The binder, an antibody Fv, covered a largely helical surface of molybdopterin converting factor, running from an acidic patch past small polar residues to a hydrophobic proline and leucine.

Target: MEIQIISFGKISEFIAHQKLEISDISNTDELKAYLETSFPLLSNMKYKLSLNKDIVQENTAISNQDTVGIMPPFSGG

Starting design: VH: QVQLQQSDAELVKPGASVKISCKASGYTSTISTTHWAKQKPEQGLEWIGYIFLSSGSTKYNEKFKGKATLTADKSSSTAYMQLNSLTSEDSAVYFCKRFPKDHWGQGTTLTVSS VL: DIQMTQSPASLSVSVGETVTITCRASENIVNQLAWYQQKQGKSPQLLVYAASHLADGVPSRFSGSGSGTQYSLKINSLQSEDFGSYYCQHHSLPPYTFGGGTRLEIK

Structure prediction before any mutation:
């Protein structure tokens, strides 16, 4: 499947907006592990994922053409 | 303090199979990947593939498809690599590692000898 | 697949010298590169991640640099404990290939 990665704030300094072609990843937990392998700076900071503009609160399935946002945490929600 | 403990060295005959284990201790998360690498003397390191411990999903280096099979037991936090149809070319030290942190197993030496 | 070309394959140097080891990727890996040290009979140990970030506990005499397809590991004022083998590895897209290695020996 193919997904879109969109980065925000400080994260955009080391992760560009990009498309990912993935075959072994089906949920947000697996995607987090994959992203931290590819971009190990993420493993040393707090961040949140969004899936199609909704903040990921728990492990969630990923579908083809989904958009994943990677962002610093922020107050106010 | 994650520690990865691999199974003991193996001496096997050509054509046999072997299953190498990699057990994590001190780990507090089920969200992890275990990567495997091969190191022959004088030939450096080759990446074999990885497995997600939670789901068992795998990614292989094409060179090792059919040679290596990765499995996992989530309840014991143990990853396994089975190597089939062994030849002398499979004699090497095999490492497991968890990414992105620097957690390596101690290595498992496989010797394939007639 | 992304190929990593590491040089030199071996190097003989004296304590106190400065060494540079290079890795060239066959395509842009966007700083997704690690450097490892391996002592004889031991597992590899991470020195540098994300091309330029030192791993915890690594002495400041080690530094990583580069971008795009060209990356380097520099060791200033070599110490006796720095002799061993060094490997780069990219983590851009699977397969996560290693460079061929550099054996650093005492002169």
């Amino acid at each position: 499947m193919e997904i879109q990665i969109i980065s925000f704030g400080k994260i955009s300094e080391f992760i560009a907006h990009q498309k990912l072609e993935i075959s072994d990843i089906s949920n947000t937990d697996e995607l987090k592990a994959y992203l931290e392998t590819s971009f190990p700076l993420l493993s040393n900071m707090k961040y949140k994922l969004s899936l199609n503009k909704d903040i990921v609160q728990e492990n969630t399935a990923i579908s083809n053409q989904d958009t994943v946002g990677i962002m610093p945490p922020f107050s106010g929600g | 303090q994650v520690q990865l403990q691999q199974s003991d060295a193996e001496l096997v005959k050509p054509g046999a199979s072997v299953k190498i284990s990699c057990k994590a201790s001190g780990y507090t998360s089920t969200i992890s990947t275990t990567h495997w690498a091969k190191q022959k003397p004088e030939q450096g390191l080759e990446w074999i593939g990885y497995i997600f411990l939670s789901s068992g999903s795998t990614k292989y280096n094409e060179k090792f498809k059919g040679k290596a099979t990765l499995t996992a037991d989530k309840s014991s936090s143990t990853a396994y690599m089975q190597l089939n149809s062994l030849t002398s070319e499979d004699s090497a030290v095999y490492f497991c590692k968890r990414f992105p942190k620097d957690h390596w197993g101690q290595g498992t030496t496989l010797t394939v000898s007639s | 697949d992304i190929q990593m070309t590491q040089s030199p394959a071996s190097l003989s140097v004296s304590v106190g010298e400065t060494v540079t080891i290079t890795c060239r990727a066959s395509e842009n890996i966007v700083n997704q590169l690690a450097w490892y040290q391996q002592k004889q009979g031991k597992s590899p140990q991470l020195l540098v991640y994300a091309a330029s970030h030192l791993a915890d506990g690594v002495p400041s005499r080690f530094s990583g640099s580069g971008s795009g397809t060209q990356y380097s590991l520099k060791i200033n004022s070599l110490q006796s404990e720095d002799f061993g083998s060094y490997y780069c590895q990219h983590h851009s897209l699977p397969p996560y290939t290693f460079g061929g290695g550099t054996r650093l020996e005492i002169k």

H: and L: mark the binder's heavy and light chains, and target residues carry no prefix. Numbering is sequential along each chain. All structures and outcomes were predicted by computation, and none was tested experimentally. Each round edited the best design so far, termed the baseline.

## Round 1

L:Tyr49→Phe was paired with L:His91→Thr. The framework tyrosine had rested against Pro40 and Leu41 and hydrogen-bonded to Asn44, while the CDR-L3 histidine only grazed Thr37 and Ser38. The resulting binder was predicted to grip more firmly and became the baseline.

L:Phe49 kept the hydrophobic contacts without the Asn44 bond, and L:Thr91 hydrogen-bonded to the backbone of Thr37 and Ser38. Elsewhere, H:Lys59 gained a bond to Ser23 and L:Pro94 met Tyr34. Threonine's short, hydroxyl-bearing side chain plausibly suited the exposed backbone, although neither edit was isolated.

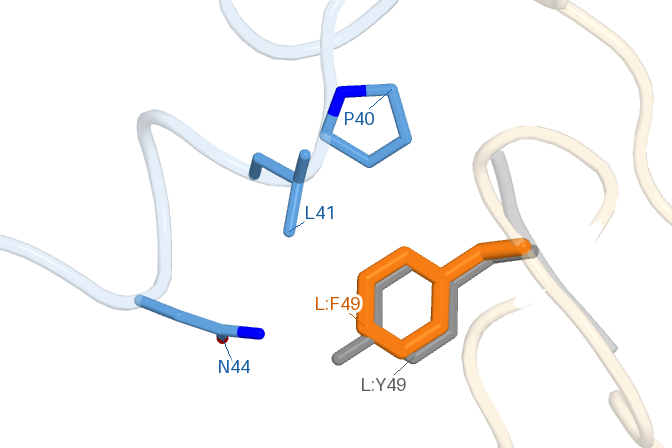
L:Tyr49→Phe beside Pro40, Leu41 and Asn44, with the old side chain gray, the new orange and target residues blue. The close-ups each come from a single predicted structure, whose polar contacts are dashed; the discussion ignores those that don't recur across predictions.

## Round 2

H:Ile31→Lys replaced a CDR-H1 residue lying against Asp29 and Ala33. Predicted recognition was far poorer, and the edit was dropped. No reliable binding mode emerged, so the contacts could not explain why a positive charge near Asp29 fared badly.

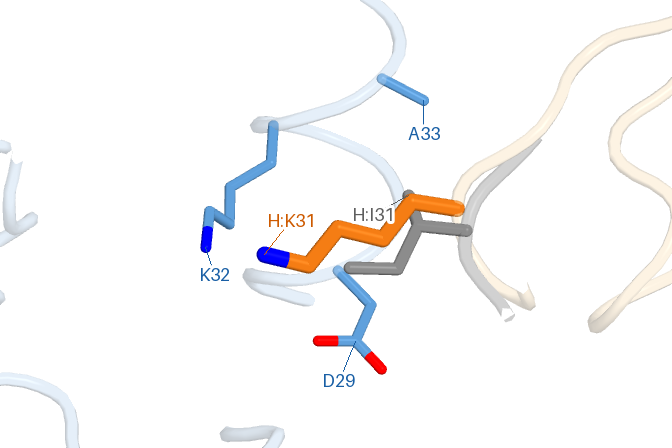
H:Ile31→Lys near Asp29, Lys32 and Ala33, overlaid on the baseline pose.

## Round 3

H:Ser55→Tyr and L:Thr91→Ala altered residues hydrogen-bonded to Glu30 and to the Thr37 and Ser38 backbone, respectively. The pair sharply worsened modelled binding and was discarded. The pose was uncertain, but tyrosine may have crowded Glu30, and alanine offered no hydroxyl.

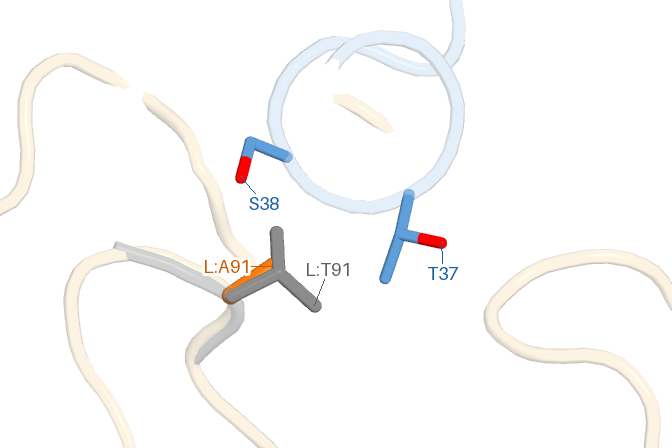
L:Thr91→Ala near Thr37 and Ser38, overlaid on the baseline pose.

## Round 4

H:Tyr50→Trp enlarged a CDR-H2 residue that touched and hydrogen-bonded to Asp24. This binder was predicted to grip far less firmly, and the baseline stood. It could not be placed reliably, perhaps because the indole could not reproduce the tyrosine's bond to the carboxylate.

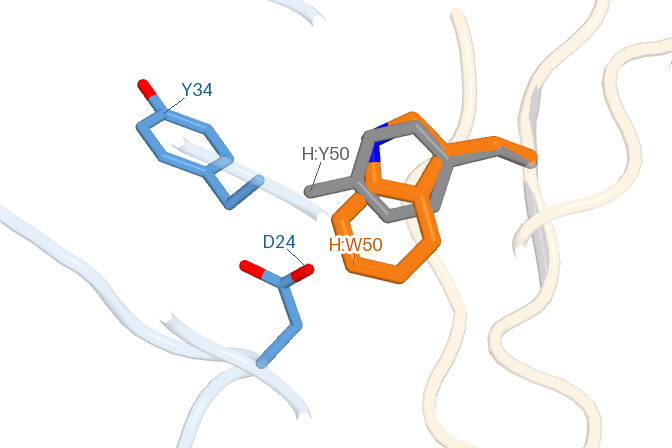
H:Tyr50→Trp near Asp24 and Tyr34, overlaid on the baseline pose.

## Round 5

H:Tyr50→Phe removed only the hydroxyl from the same partner of Asp24. Computed recognition was far poorer, and tyrosine was retained. Although the geometry was unresolved, so small a change suggested that the hydrogen bond mattered and a ring alone was insufficient.

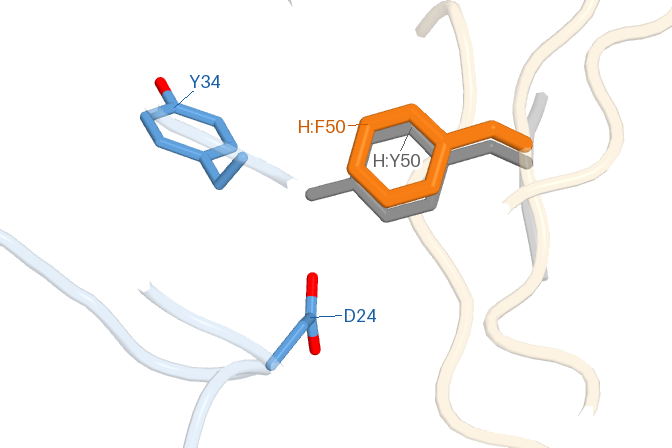
H:Tyr50→Phe near Asp24 and Tyr34.

## Round 6

H:Phe52→Gly deleted a CDR-H2 ring lying across Ile25, Glu30 and Ala33. The edit greatly weakened predicted binding and was rejected. No dependable pose remained; lost packing and a more flexible loop were both plausible causes.

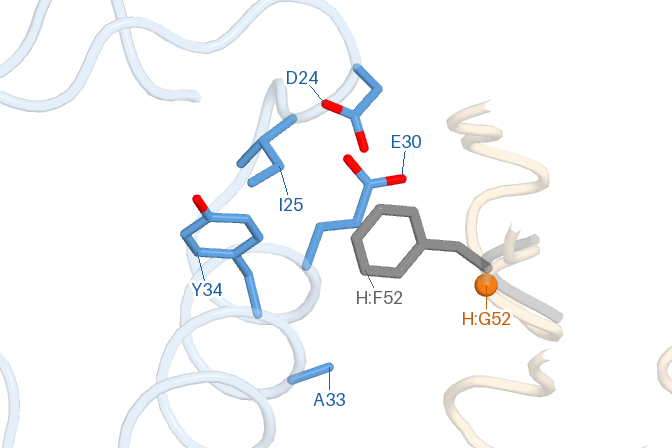
H:Phe52→Gly near Ile25, Glu30 and Ala33, overlaid on the baseline pose.

## Round 7

L:Thr91→His restored the original residue at the Thr37 and Ser38 backbone, while L:Ser92→Gln lengthened a neighbour that brushed Tyr34 and Ser38. The expected grip was much looser, and neither edit was kept. The binding mode was unclear, but two larger side chains may have prevented CDR-L3 from approaching closely.

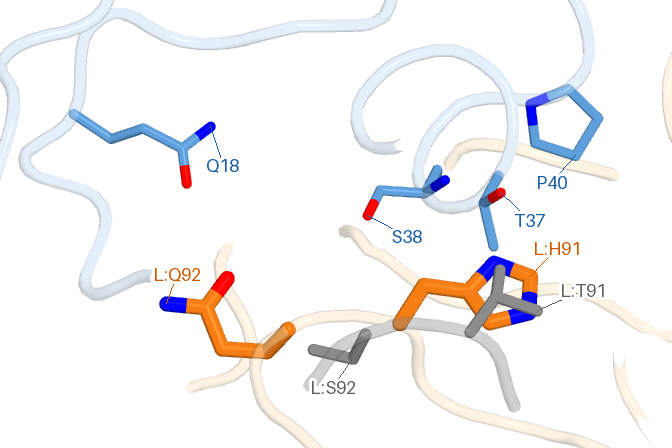
L:Thr91→His and L:Ser92→Gln near Thr37, Ser38 and Pro40.

## Round 8

H:Tyr50→Trp, at the Asp24 contact, was combined with L:His53→Gly, which removed a CDR-L2 side chain touching Leu41. Modelled recognition was far poorer, leaving the baseline unchanged. The pose was doubtful, and since tryptophan alone had done similar harm, the glycine's effect could not be judged.

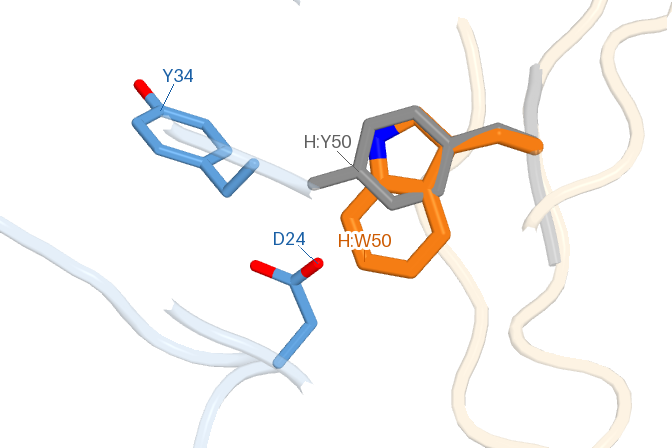
H:Tyr50→Trp near Asp24 and Tyr34, overlaid on the baseline pose.

## Round 9

H:Phe52→Arg replaced the ring over Ile25, Glu30 and Ala33, and H:Lys59→Gln replaced a lysine that bonded to Ser23 and touched Asp24. Together they severely worsened predicted binding and were dropped. No credible complex formed in the model. Despite the nearby acids, arginine may have been a poor substitute for a hydrophobic ring, and glutamine removed a charge beside Asp24.

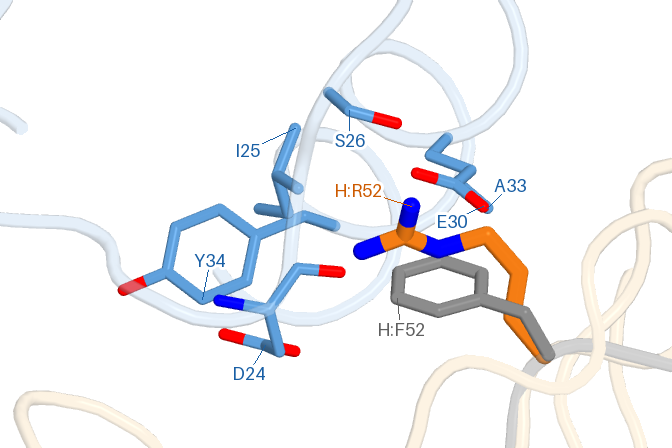
H:Phe52→Arg near Asp24, Ile25 and Glu30, overlaid on the baseline pose.

## Round 10

H:Ile31→Lys, at the contact with Asp29 and Ala33, was joined by H:Thr33→Ile, where threonine had scarcely reached Ala33 and Thr37. This binder was predicted to grip more firmly, and both edits entered the baseline.

H:Lys31 formed a salt bridge with Asp29, and H:Ile33 settled against Ala33. Since lysine alone had fared badly, the isoleucine made the difference, possibly by replacing the hydrophobic contact with Ala33 that H:Ile31 had supplied. H:Ile33 was not examined without the lysine.

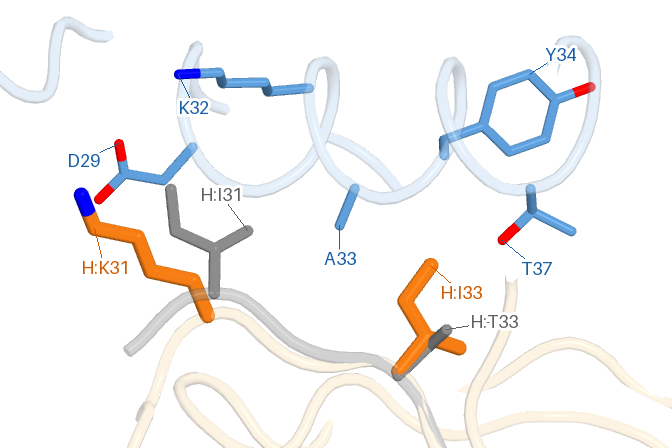
H:Ile31→Lys and H:Thr33→Ile near Asp29, Ala33 and Thr37.

## Round 11

H:Phe52→Leu and L:Tyr96→Arg replaced two rings, the first now against Asp24, Ile25 and Glu30, the second against Thr37. Predicted recognition was much poorer, and both rings were retained. Lost aromatic packing was a possible cause, but the uncertain pose implicated neither site in particular.

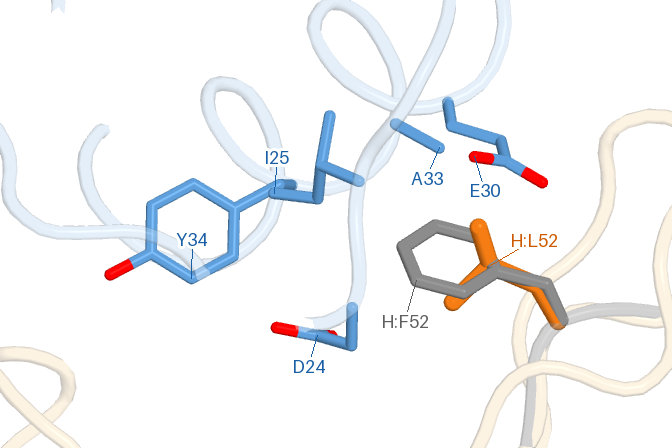
H:Phe52→Leu near Asp24, Ile25 and Glu30, overlaid on the baseline pose.

## Round 12

H:Phe99→Ser shrank a CDR-H3 residue resting on Thr37. The edit improved modelled binding and was carried forward.

H:Ser99 still touched Thr37 and now hydrogen-bonded to it. L:Gln32 gained a bond to Ser38, and L:Thr91 closed against Ser38 while losing its bond to the Thr37 backbone; H:Pro100 lost contact with Ser43. A small polar partner probably suited the Thr37 hydroxyl better than a bulky ring.

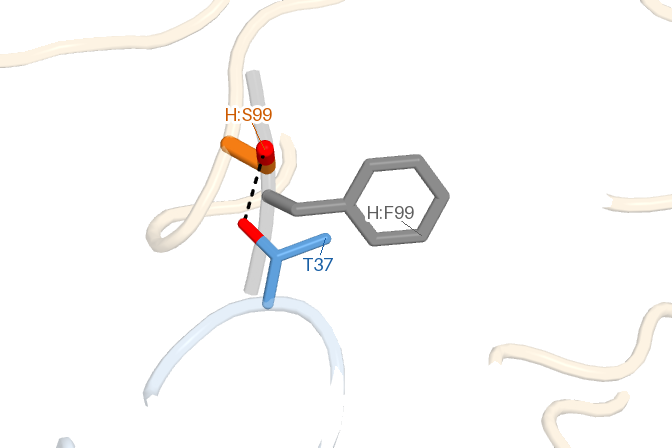
H:Phe99→Ser beside Thr37.

## Round 13

H:Tyr50→Asn and H:Phe52→Lys removed the tyrosine bonded to Asp24 and the ring covering Asp24, Ile25 and Glu30. The computed grip was far weaker, and the baseline stood. No trustworthy pose was found, suggesting that polarity and complementary charge could not replace the two aromatics.

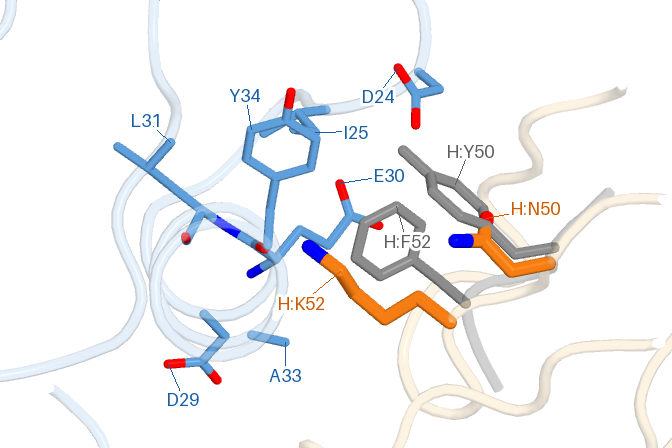
H:Tyr50→Asn and H:Phe52→Lys near Asp24, Ile25 and Glu30, overlaid on the baseline pose.

## Round 14

H:Ser57→Gly removed a serine bonded to the Asp24 backbone, and L:Pro94→Phe enlarged a residue against Tyr34. In this variant predicted recognition was far poorer, and it was set aside.

H:Gly57 only grazed Asp24, while L:Phe94 still met Tyr34. The pose shifted, breaking the H:Lys31 salt bridge and the contacts of H:Lys59 with Ser23 and Asp24. Either the missing bond or the added bulk could have displaced the binder.

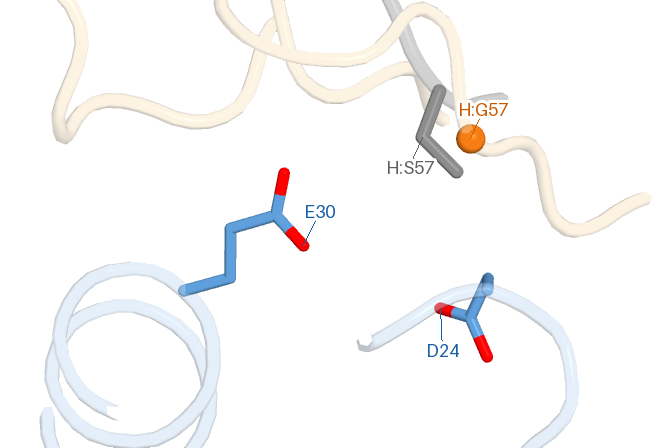
H:Ser57→Gly near Asp24 and Glu30.

## Round 15

H:Thr58→Arg changed a residue that hardly reached Asp24, and L:Pro94→Trp replaced the proline against Tyr34. The pair greatly worsened expected binding and was rejected. H:Arg58 remained peripheral, L:Trp94 found no stable contact, and H:Lys59 lost its bond to Ser23. Together with the preceding round, this hinted that large rings fitted poorly in place of L:Pro94, though neither was tried alone.

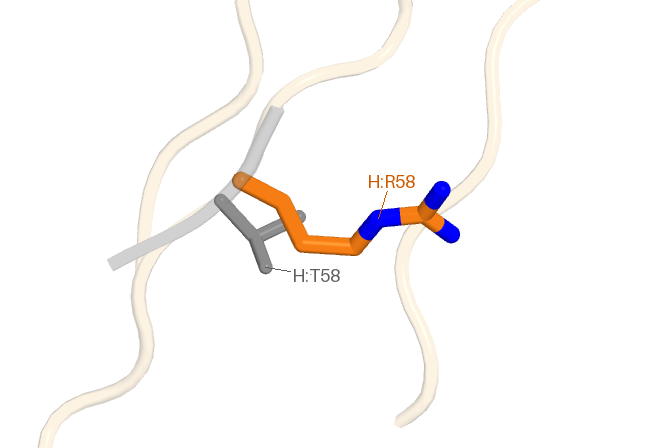
H:Thr58→Arg, with no target residue close enough to be drawn.

## Round 16

H:Ser55→Asn and H:Ser99→Gln exchanged serines hydrogen-bonded to Glu30 and Thr37, respectively, for amides. The binder was predicted to grip far less firmly, and both serines stayed. Its placement was unreliable; amides can also form hydrogen bonds, but one or both may have been too long.

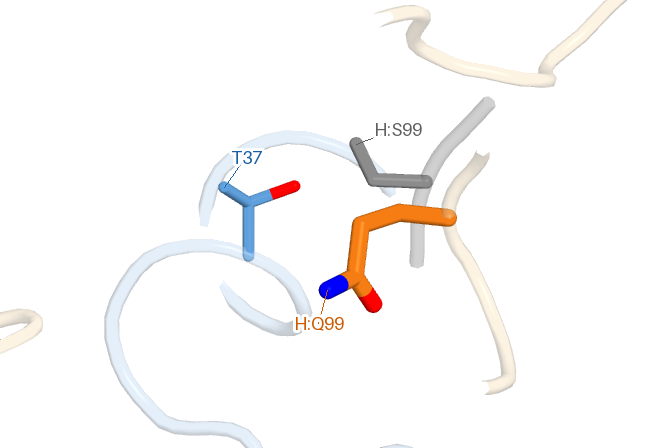
H:Ser99→Gln beside Thr37.

## The resulting design

The best design was that of round 12, carrying L:Tyr49→Phe, L:His91→Thr, H:Ile31→Lys, H:Thr33→Ile and H:Phe99→Ser. Its interface was modelled with confidence, and its predicted binding was far better than at the start.

Final design: VH: QVQLQQSDAELVKPGASVKISCKASGYTSTKSITHWAKQKPEQGLEWIGYIFLSSGSTKYNEKFKGKATLTADKSSSTAYMQLNSLTSEDSAVYFCKRSPKDHWGQGTTLTVSS VL: DIQMTQSPASLSVSVGETVTITCRASENIVNQLAWYQQKQGKSPQLLVFAASHLADGVPSRFSGSGSGTQYSLKINSLQSEDFGSYYCQHTSLPPYTFGGGTRLEIK

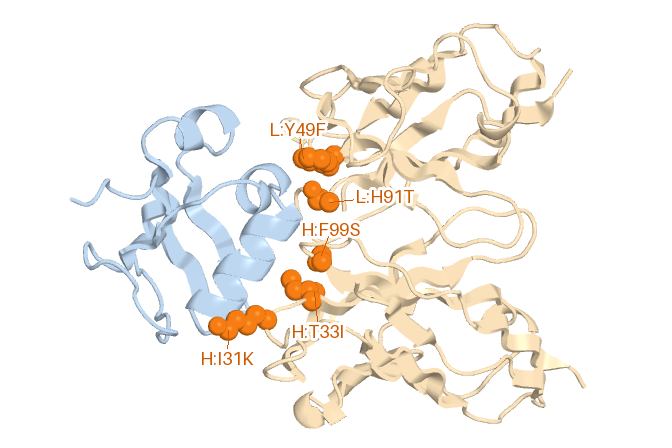
The final complex, with the target pale blue, the binder pale orange and side chains that differ from the start as orange spheres.

At the acidic patch, the predictions favored specific shapes over charge alone: H:Tyr50 with its hydroxyl on Asp24, the H:Phe52 ring across Ile25 and Glu30, and H:Lys31 at Asp29 when accompanied by hydrophobic H:Ile33 on Ala33. H:Ser55, H:Ser57 and H:Lys59 supplied the surrounding hydrogen bonds. At Thr37 and Ser38 they favored small hydroxyl-bearing residues, H:Ser99 and probably L:Thr91. Compact L:Pro94 met Tyr34, while L:Phe49, L:Ala50 and L:His53 covered Pro40 and Leu41.

The predictions most clearly disfavored replacing H:Tyr50 or H:Phe52, or introducing H:Lys31 alone. On the weaker evidence of paired edits, they also argued against enlarging the small polar contacts or putting a bulky aromatic in place of L:Pro94.